The target is a DUF4224 domain-containing protein from Comamonadaceae, and the sequence used here may be just one domain of it. The site spans several helices and the adjoining loops, including a C-terminal tail with two aromatic side chains.

Target sequence: MAVASPFLTEAEIDQLTSPVKQHAAQARRLCALLGVKDLPRRPDGLPIVGRALAEERLNQVGSKRPASNAFNWSK

The binder is a nanobody (VHH), starting from: QLQLVESGGGLVQAGGSMRLSCAASGFPGIIKMGWHRQAPGKQRELVAKIVLTSTTYDDSVKGRFTISRDNTKNTVYLQMNSLKVEDTAVYYCAAATTHGDVREDYWGQGTQVTVSS

Predicted complex (target, then binder):
């Protein structure tokens, strides 16, 4: 049984914020994407992001806006 | 160029298995990937989606289909087991992206899955 880390990995953060590489800029993008004011940071600058919060918020992004050509992501 | 490429469809007997693949290239920030299907005369419906490690399935496929993602190469898979004739449809890979503050949805050309009795 695989148990995911309670925090997003650097690879997951890099993928979500691509092509942004600077950690401060990644943090700003994640705050906007997840609807939070601020994120704590590791000493190396990487944003610390809770997996449960991220998964909850990211699941909602496509369900709020009907678009003429968009797929419906809700079940 | 942004591209979703599906593969793996075809003809299979009821009770059989099939695996679909979808490779995404050129996408900056994918936040969701998944599979939709459209059966003849029906509306397109979500089959499965994956967001980070969170998976969601339509009730009609739960326990039979498994969505997974290769975290190193923006590739998503749909393993379909215990296939039924009613699973016959065109299956579309889809991705939701963010580019700055703009959310955009993309889909592939579709791959036909036909389940014969």
């Amino acid at each position: 049984m695989a148990v995911a880390s309670p925090f997003l990995t650097e690879a997951e953060i890099d993928q979500l914020t691509s092509p942004v590489k600077q950690h401060a800029a990644q943090a700003r993008r994640l705050c906007a994407l997840l609807g939070v004011k601020d994120l704590p940071r590791r000493p190396d600058g990487l944003p610390i992001v809770g997996r449960a919060l991220a998964e909850e918020r990211l699941n909602q992004v496509g369900s709020k806006r009907p678009a003429s050509n968009a797929f419906n992501w809700s079940k | 160029q942004l591209q979703l490429v599906e593969s793996g469809g075809g003809l299979v007997q009821a009770g059989g298995s099939m695996r679909l693949s979808c490779a995404a290239s050129g996408f900056p920030g994918i936040i969701k990937m998944g599979w939709h299907r459209q059966a003849p005369g029906k509306q397109r419906e979500l089959v499965a989606k994956i967001v980070l490690t969170s998976t969601t399935y339509d009730d009609s496929v739960k326990g039979r289909f498994t969505i997974s993602r290769d975290n190193t190469k923006n590739t998503v898979y749909l393993q379909m087991n215990s296939l039924k004739v009613e699973d016959t449809a065109v299956y579309y890979c889809a991705a939701a992206t963010t580019h700055g503050d703009v959310r955009e949805d993309y889909w592939g050309q579709g791959t036909q899955v036909t389940v014969s009795s």

Numbering runs sequentially along each chain rather than by an antibody scheme. All structures are predicted, and every effect on binding is judged from a model's assessment of the interface rather than measured.

At the start, binder I31 in CDR1 rests against target L33, L58 and V61, while CDR2 meets the helix carrying target E55, L58 and N59. Target F71 and W73, in the tail, lie against a mix of framework and CDR residues. Each trial modifies the parent sequence, meaning the best design so far, and its changes carry forward only if it ranks better.

## Trial 1: A94W/G100Y

Both changes fall in CDR3, where A94 sits against target F71 and W73 and G100 grazes target R29. The pair is predicted to be tolerated, without gain. Neither new ring finds a lasting partner, and binder K32, L46 and K49 each lose an interaction with target W73. The bulk at 94 may shift the tail, though the contacts do not explain why the rank holds.

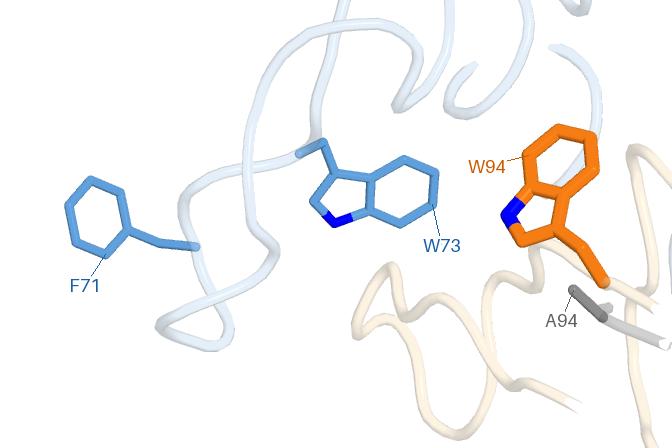
A94W beside target F71 and W73, with the old side chain in gray, the new one in orange and target residues in blue. Only one of the repeated predictions is pictured each time, with dashes for its possible hydrogen bonds; only those that persist from model to model count as bonds in the text.

## Trial 2: L52F/T53Q

In CDR2, L52 nestles among target L8, E12, A54, E55 and L58, and T53 hydrogen-bonds to target E55 through both backbone and side chain. The variant ranks worse. F52 trades target A54 for L16, while Q53 reaches target A4 and R51 but keeps only the backbone bond to E55. The lost hydroxyl bond or a poorer fit of the ring could be responsible.

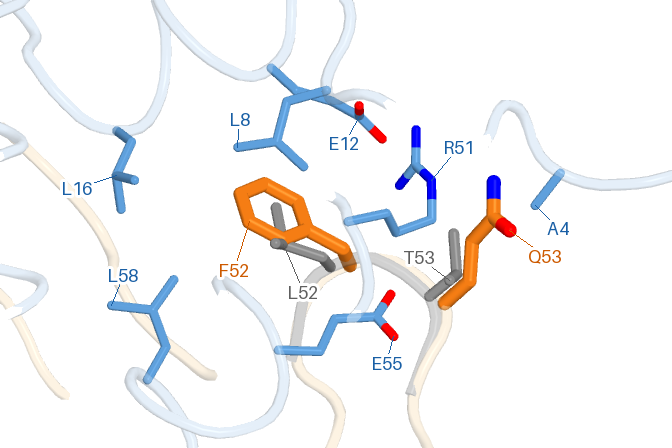
L52F/T53Q with target A4, L8, E12, L16, R51, E55 and L58.

## Trial 3: K32N/Y57L

K32 in CDR1 bonds to the backbone of target N59 and lies along N59 and W73; Y57 in CDR2 only brushes target K75. These changes are predicted to destabilize the complex. N32 retains only target W73, L57 has no stable partner, and binder I31 loses target V61. New bonds to the backbone of target S18 and V61 apparently do not compensate for the looser packing around CDR1.

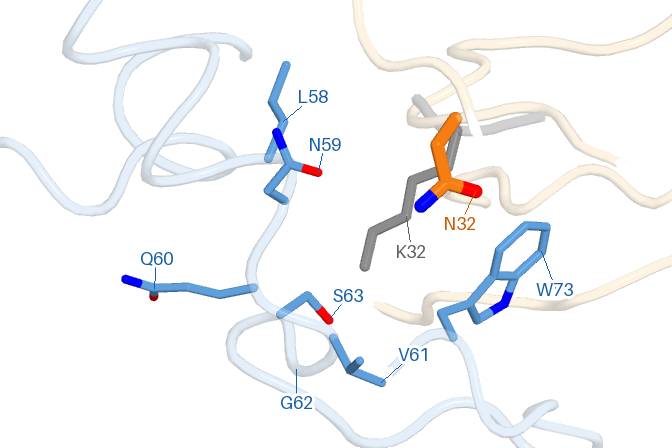
K32N with target L58 through S63 and W73.

## Trial 4: K32S/A95L

K32, which spans target N59 and W73, changes together with CDR3 residue A95, at the edge of target W73. The rank is essentially unchanged. S32 and L95 make only glancing contacts with the tail, and target Q15 swaps its bond to binder I30 for one to binder N74. The lysine's contacts thus seem dispensable in this combination, for reasons that remain unclear.

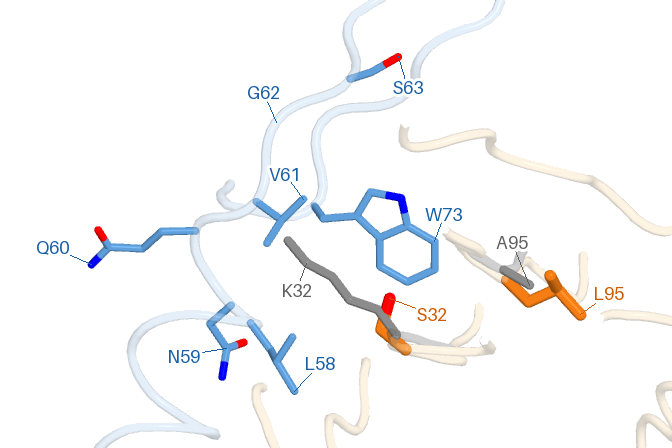
K32S/A95L with target L58 through S63 and W73.

## Trial 5: P28Y/T98Q

The backbone of P28 in CDR1 bonds to target S18, and T98 in CDR3 touches target L33. Replacing both is predicted to be tolerated, and the parent sequence stays. Y28 gives up the bond and lies against target S18 and P19, while Q98 still meets L33. This looks like an even exchange of contacts.

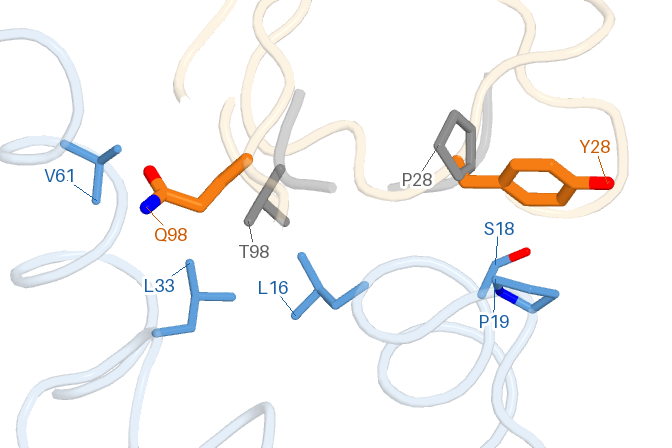
P28Y/T98Q with target L16, S18, P19, L33 and V61.

## Trial 6: L52R/T53K

Two positive side chains replace L52, seated between target L8 and L58, and T53, the partner of target E55. The result ranks much worse. No reliable binding mode emerges, so there are no new contacts to read. Although target E12 and E55 are acidic, the leucine's niche is substantially nonpolar, and burying a charge there is probably costly. Losing the threonine hydroxyl may add to the cost.

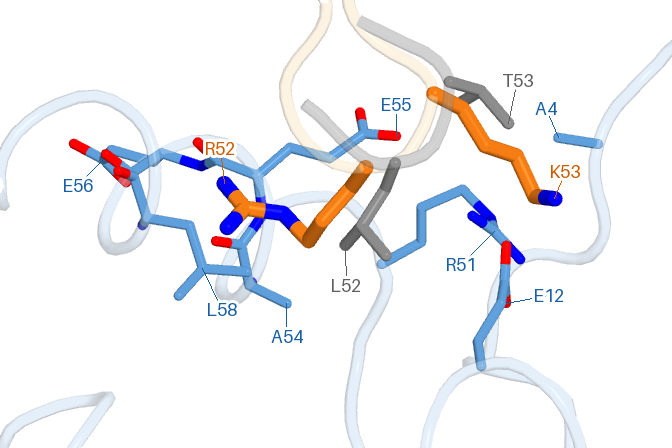
L52R/T53K laid onto the parent sequence's pose, near target E12, R51, A54, E55 and L58.

## Trial 7: K32R/M33T

In CDR1, K32 bonds to the backbone of target N59, and M33 has only marginal contact with target W73. The variant ranks level with the parent sequence. R32 bonds to the backbone of target L58 and N59 and stays against W73, T33 remains peripheral, and binder D105 gains a bond to the backbone of target F71. Arginine plausibly does the same job as lysine, both being long, positive hydrogen-bond donors.

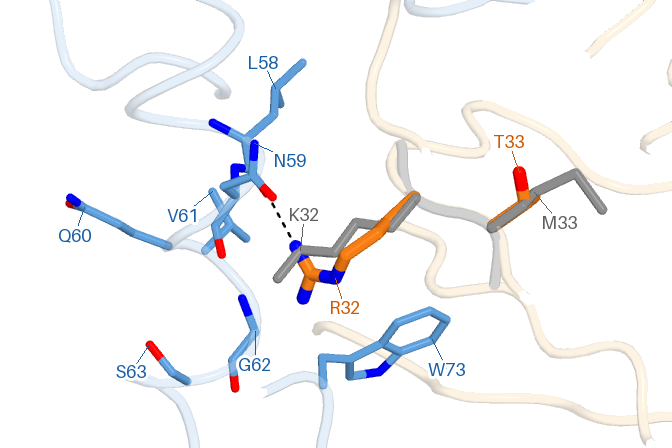
K32R/M33T with target L58 through S63 and W73.

## Trial 8: V51I/R103Y

V51 in CDR2 contacts target L58 and N59, and R103 in CDR3 lies over target V61 and G62. The combination is predicted to be advantageous and becomes the parent sequence. I51 and Y103 keep the same partners. An extra methylene may fill space against the helix, or the ring may cover the loop more snugly, but the two effects cannot be separated.

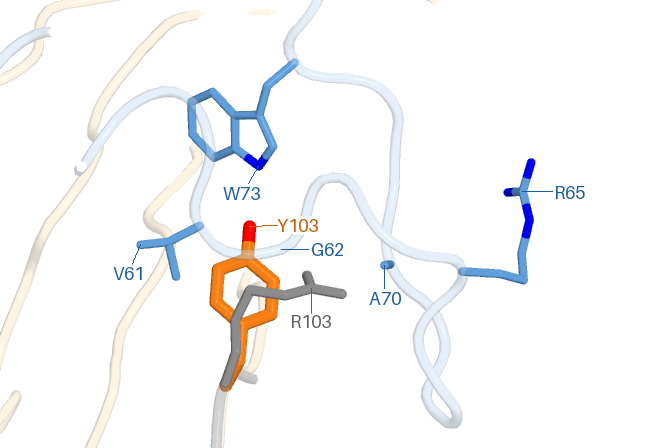
R103Y with target V61, G62, R65, A70 and W73.

## Trial 9: A96L/T97V

Within CDR3, A96 touches target W73, whereas T97 has no persistent contact. This pair is predicted to stabilize the complex, and both changes carry forward. L96 now bridges target V61 and W73, V97 stays off the interface, and binder D105 gains a salt bridge to target R65. Added nonpolar burial by leucine is a likely reason, although valine could help by shaping the loop.

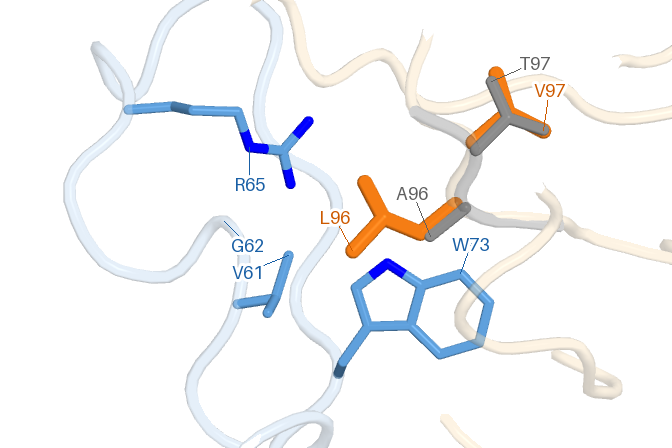
A96L/T97V with target V61, G62, R65 and W73.

## Trial 10: L52W/A94I

Two side chains grow: L52, now surrounded by target L8, E12, L16, E55 and L58, and A94, next to target F71 and W73. The changes are predicted to be severely damaging. Both new residues keep those partners, and W52 adds target A54. However, binder I30 loses its bond to target Q15, and binder I31 loses target L33 and V61. The added bulk may lever CDR1 away from the target.

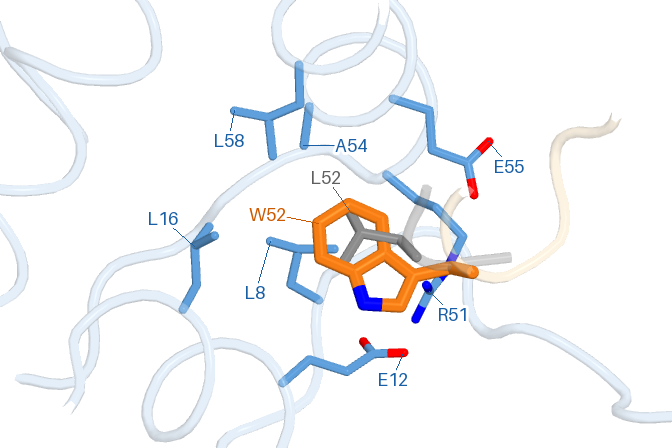
L52W among target L8, E12, L16, R51, A54, E55 and L58.

## Trial 11: G29N/L52D

G29 in CDR1 skims target Q15, L16 and S18, while L52 occupies the hollow lined by target L8, L16 and L58. This variant ranks far below the parent sequence, and its placement on the target is too uncertain to interpret. Aspartate probably removes nonpolar packing while bringing a negative charge near target E12 and E55. A contribution from N29 cannot be excluded.

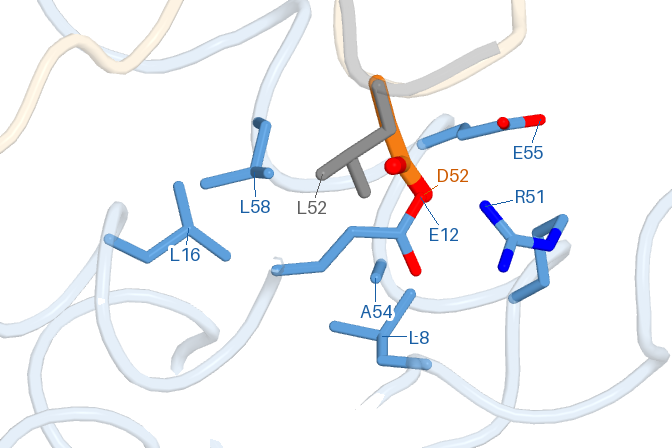
L52D laid onto the parent sequence's pose, among target L8, E12, L16, E55 and L58.

## Trial 12: K32V/S54G

K32 now bonds to the backbone of both target N59 and V61. S54 in CDR2 rests against target E55 and bonds to it through the backbone. Changing the two is predicted to be damaging. V32 touches only target W73, G54 keeps only its backbone bond, and binder I31 and L96 both lose target V61. Thinner packing at either site could account for the decline.

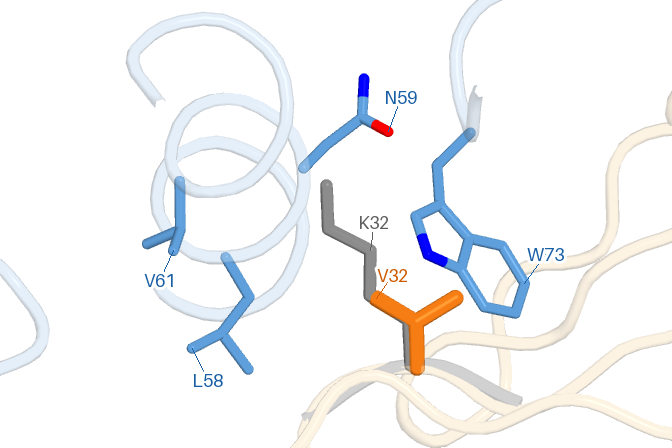
K32V with target L58, N59, V61 and W73.

## Trial 13: G100D/E104K

In CDR3, the backbone of G100 now bonds to target R29, and E104 lies at the fringe of target R65. The ranking hardly moves. D100 and K104 only brush those arginines, and target R29 loses its bonds to binder positions 98 and 100. Both new charges probably remain in solvent, where they matter little.

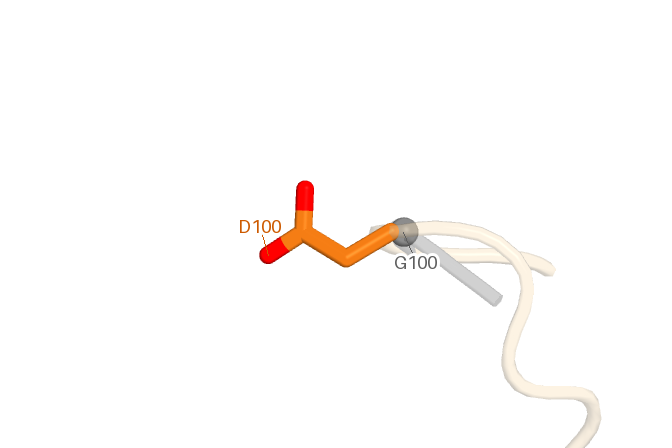
G100D, with no target residue close enough to be drawn.

## Trial 14: I30V/Y57I

I30 in CDR1 makes a backbone bond to target Q15, and Y57 grazes target K75. The changes are predicted to be tolerated but bring no advantage. V30 loses the bond while staying near target Q15 and L16, and I57 makes no consistent contact. Neither original side chain appears to carry much of the interface.

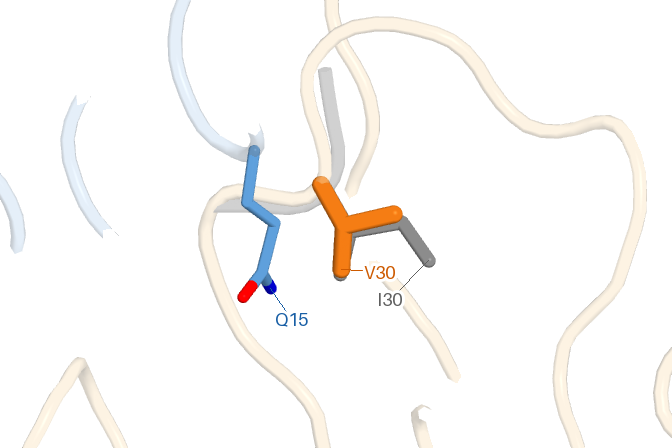
I30V beside target Q15.

## Trial 15: G100D/Y103K

G100 bonds through its backbone to target R29, and Y103 covers target L33, V61 and G62. The variant ranks about the same as the parent sequence. K103 keeps target V61 and adds a backbone bond with target K64, while the bonds to target R29 and the salt bridge to R65 disappear. Lysine's aliphatic stem may stand in for the ring, suggesting that position 103 need not be aromatic.

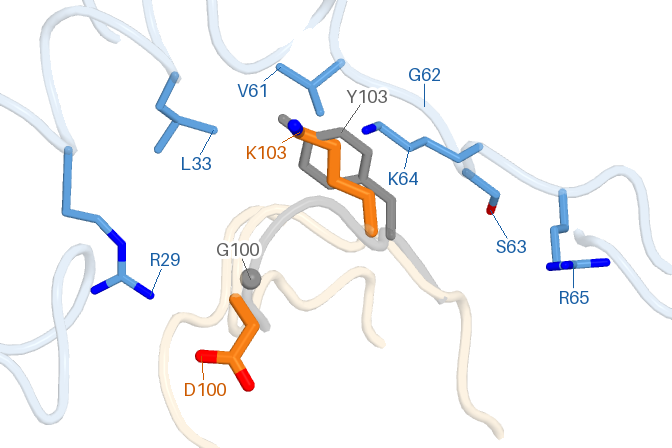
G100D/Y103K with target R29, L33 and V61 through R65.

## Trial 16: G29L/K32M

G29 sits loosely by target Q15, L16 and S18, and K32 donates hydrogen bonds to the target backbone at N59 and V61. Making both hydrophobic is predicted to destabilize the complex. L29 reaches target L16 and L33, but binder I31 loses L33 and binder I30 loses its bond to target Q15. M32 retains only target W73. Leucine may displace its CDR1 neighbors, and methionine offers length without a polar tip.

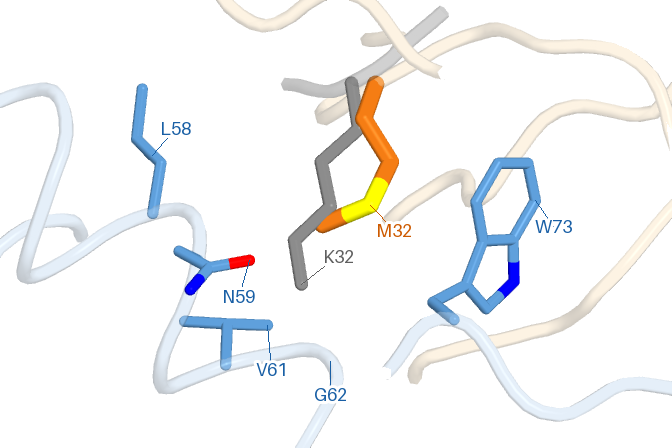
K32M with target L58, N59, V61, G62 and W73.

## Trial 17: Y57Q/Y103F

Two tyrosines change: Y57, marginal to target K75, and Y103, over target L33, V61 and G62. The predicted effect is neutral. Q57 has no lasting partner, F103 keeps target L33 and V61, and binder I30 loses its bond to target Q15. The hydroxyl at 103 seems unnecessary on this nonpolar patch.

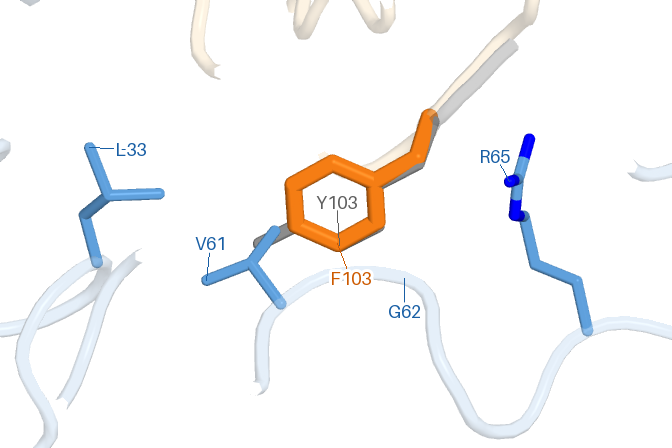
Y103F with target L33, V61, G62 and R65.

## Trial 18: S54A/T98D

S54 lies against target E55 and bonds to it through the backbone, while T98 hydrogen-bonds to target R29. The variant ranks better and becomes the parent sequence. A54 preserves both interactions with E55. D98 forms a salt bridge with target R29 and touches target L33, as binder G100 gives up its bond to R29. The charge pair is the most visible explanation, though alanine may contribute.

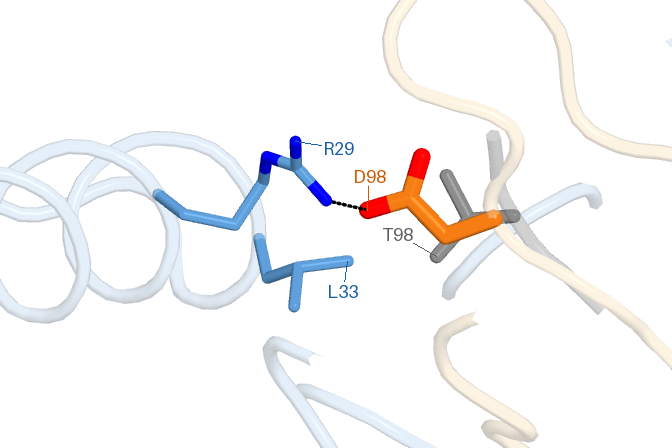
T98D with target R29 and L33.

## The resulting design

The best design overall carries V51I/S54A/A96L/T97V/T98D/R103Y. It ranks much better than the starting nanobody, and its interface is predicted with confidence.

Final sequence: QLQLVESGGGLVQAGGSMRLSCAASGFPGIIKMGWHRQAPGKQRELVAKIILTATTYDDSVKGRFTISRDNTKNTVYLQMNSLKVEDTAVYYCAALVDHGDVYEDYWGQGTQVTVSS

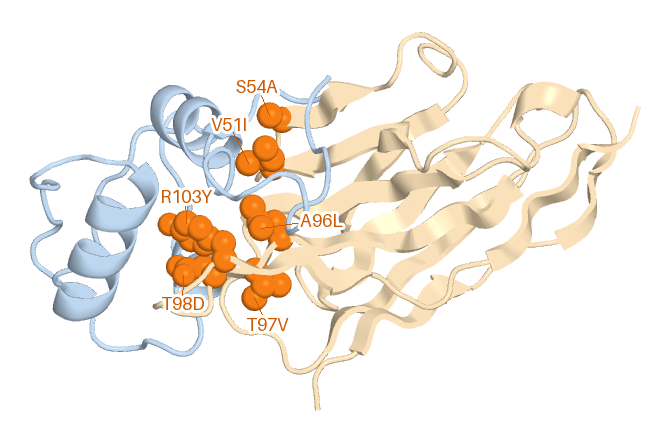
The whole final complex, with the target in pale blue, the binder in pale orange and side chains that differ from the start as orange spheres.

## What the target wants from a binder

Because every trial pairs two changes, preferences at single positions are inferences. On the target's helices, the predictions favor a medium-sized aliphatic side chain at binder position 52, where leucine fits among target L8, L16 and L58. Beside it, they favor binder I51 against target L58 and N59, with binder T53 and a small residue at 54 holding target E55. Binder I31 covers target L33, L58 and V61, and several poorer variants erode that contact.

Along the tail, the favored designs surround target F71 and W73 with binder H36, L46, K49, A94, D105 and W107, while a larger aliphatic residue at 96 links target W73 to V61. Binder position 32 suits lysine or arginine, which reach the target backbone. Serine is tolerated there in one pairing, whereas variants with asparagine, valine or methionine rank worse.

The predictions favor acidic residues where they can pair directly: binder D98 with target R29, binder D105 with target R65, and binder D58 with target K75. Mere proximity, as with aspartate at 100, brings no gain. Position 103 accepts tyrosine, phenylalanine or lysine against target V61. The main things to avoid are charge or aromatic bulk at binder position 52 and changes that pull binder I31 away from its nonpolar patch.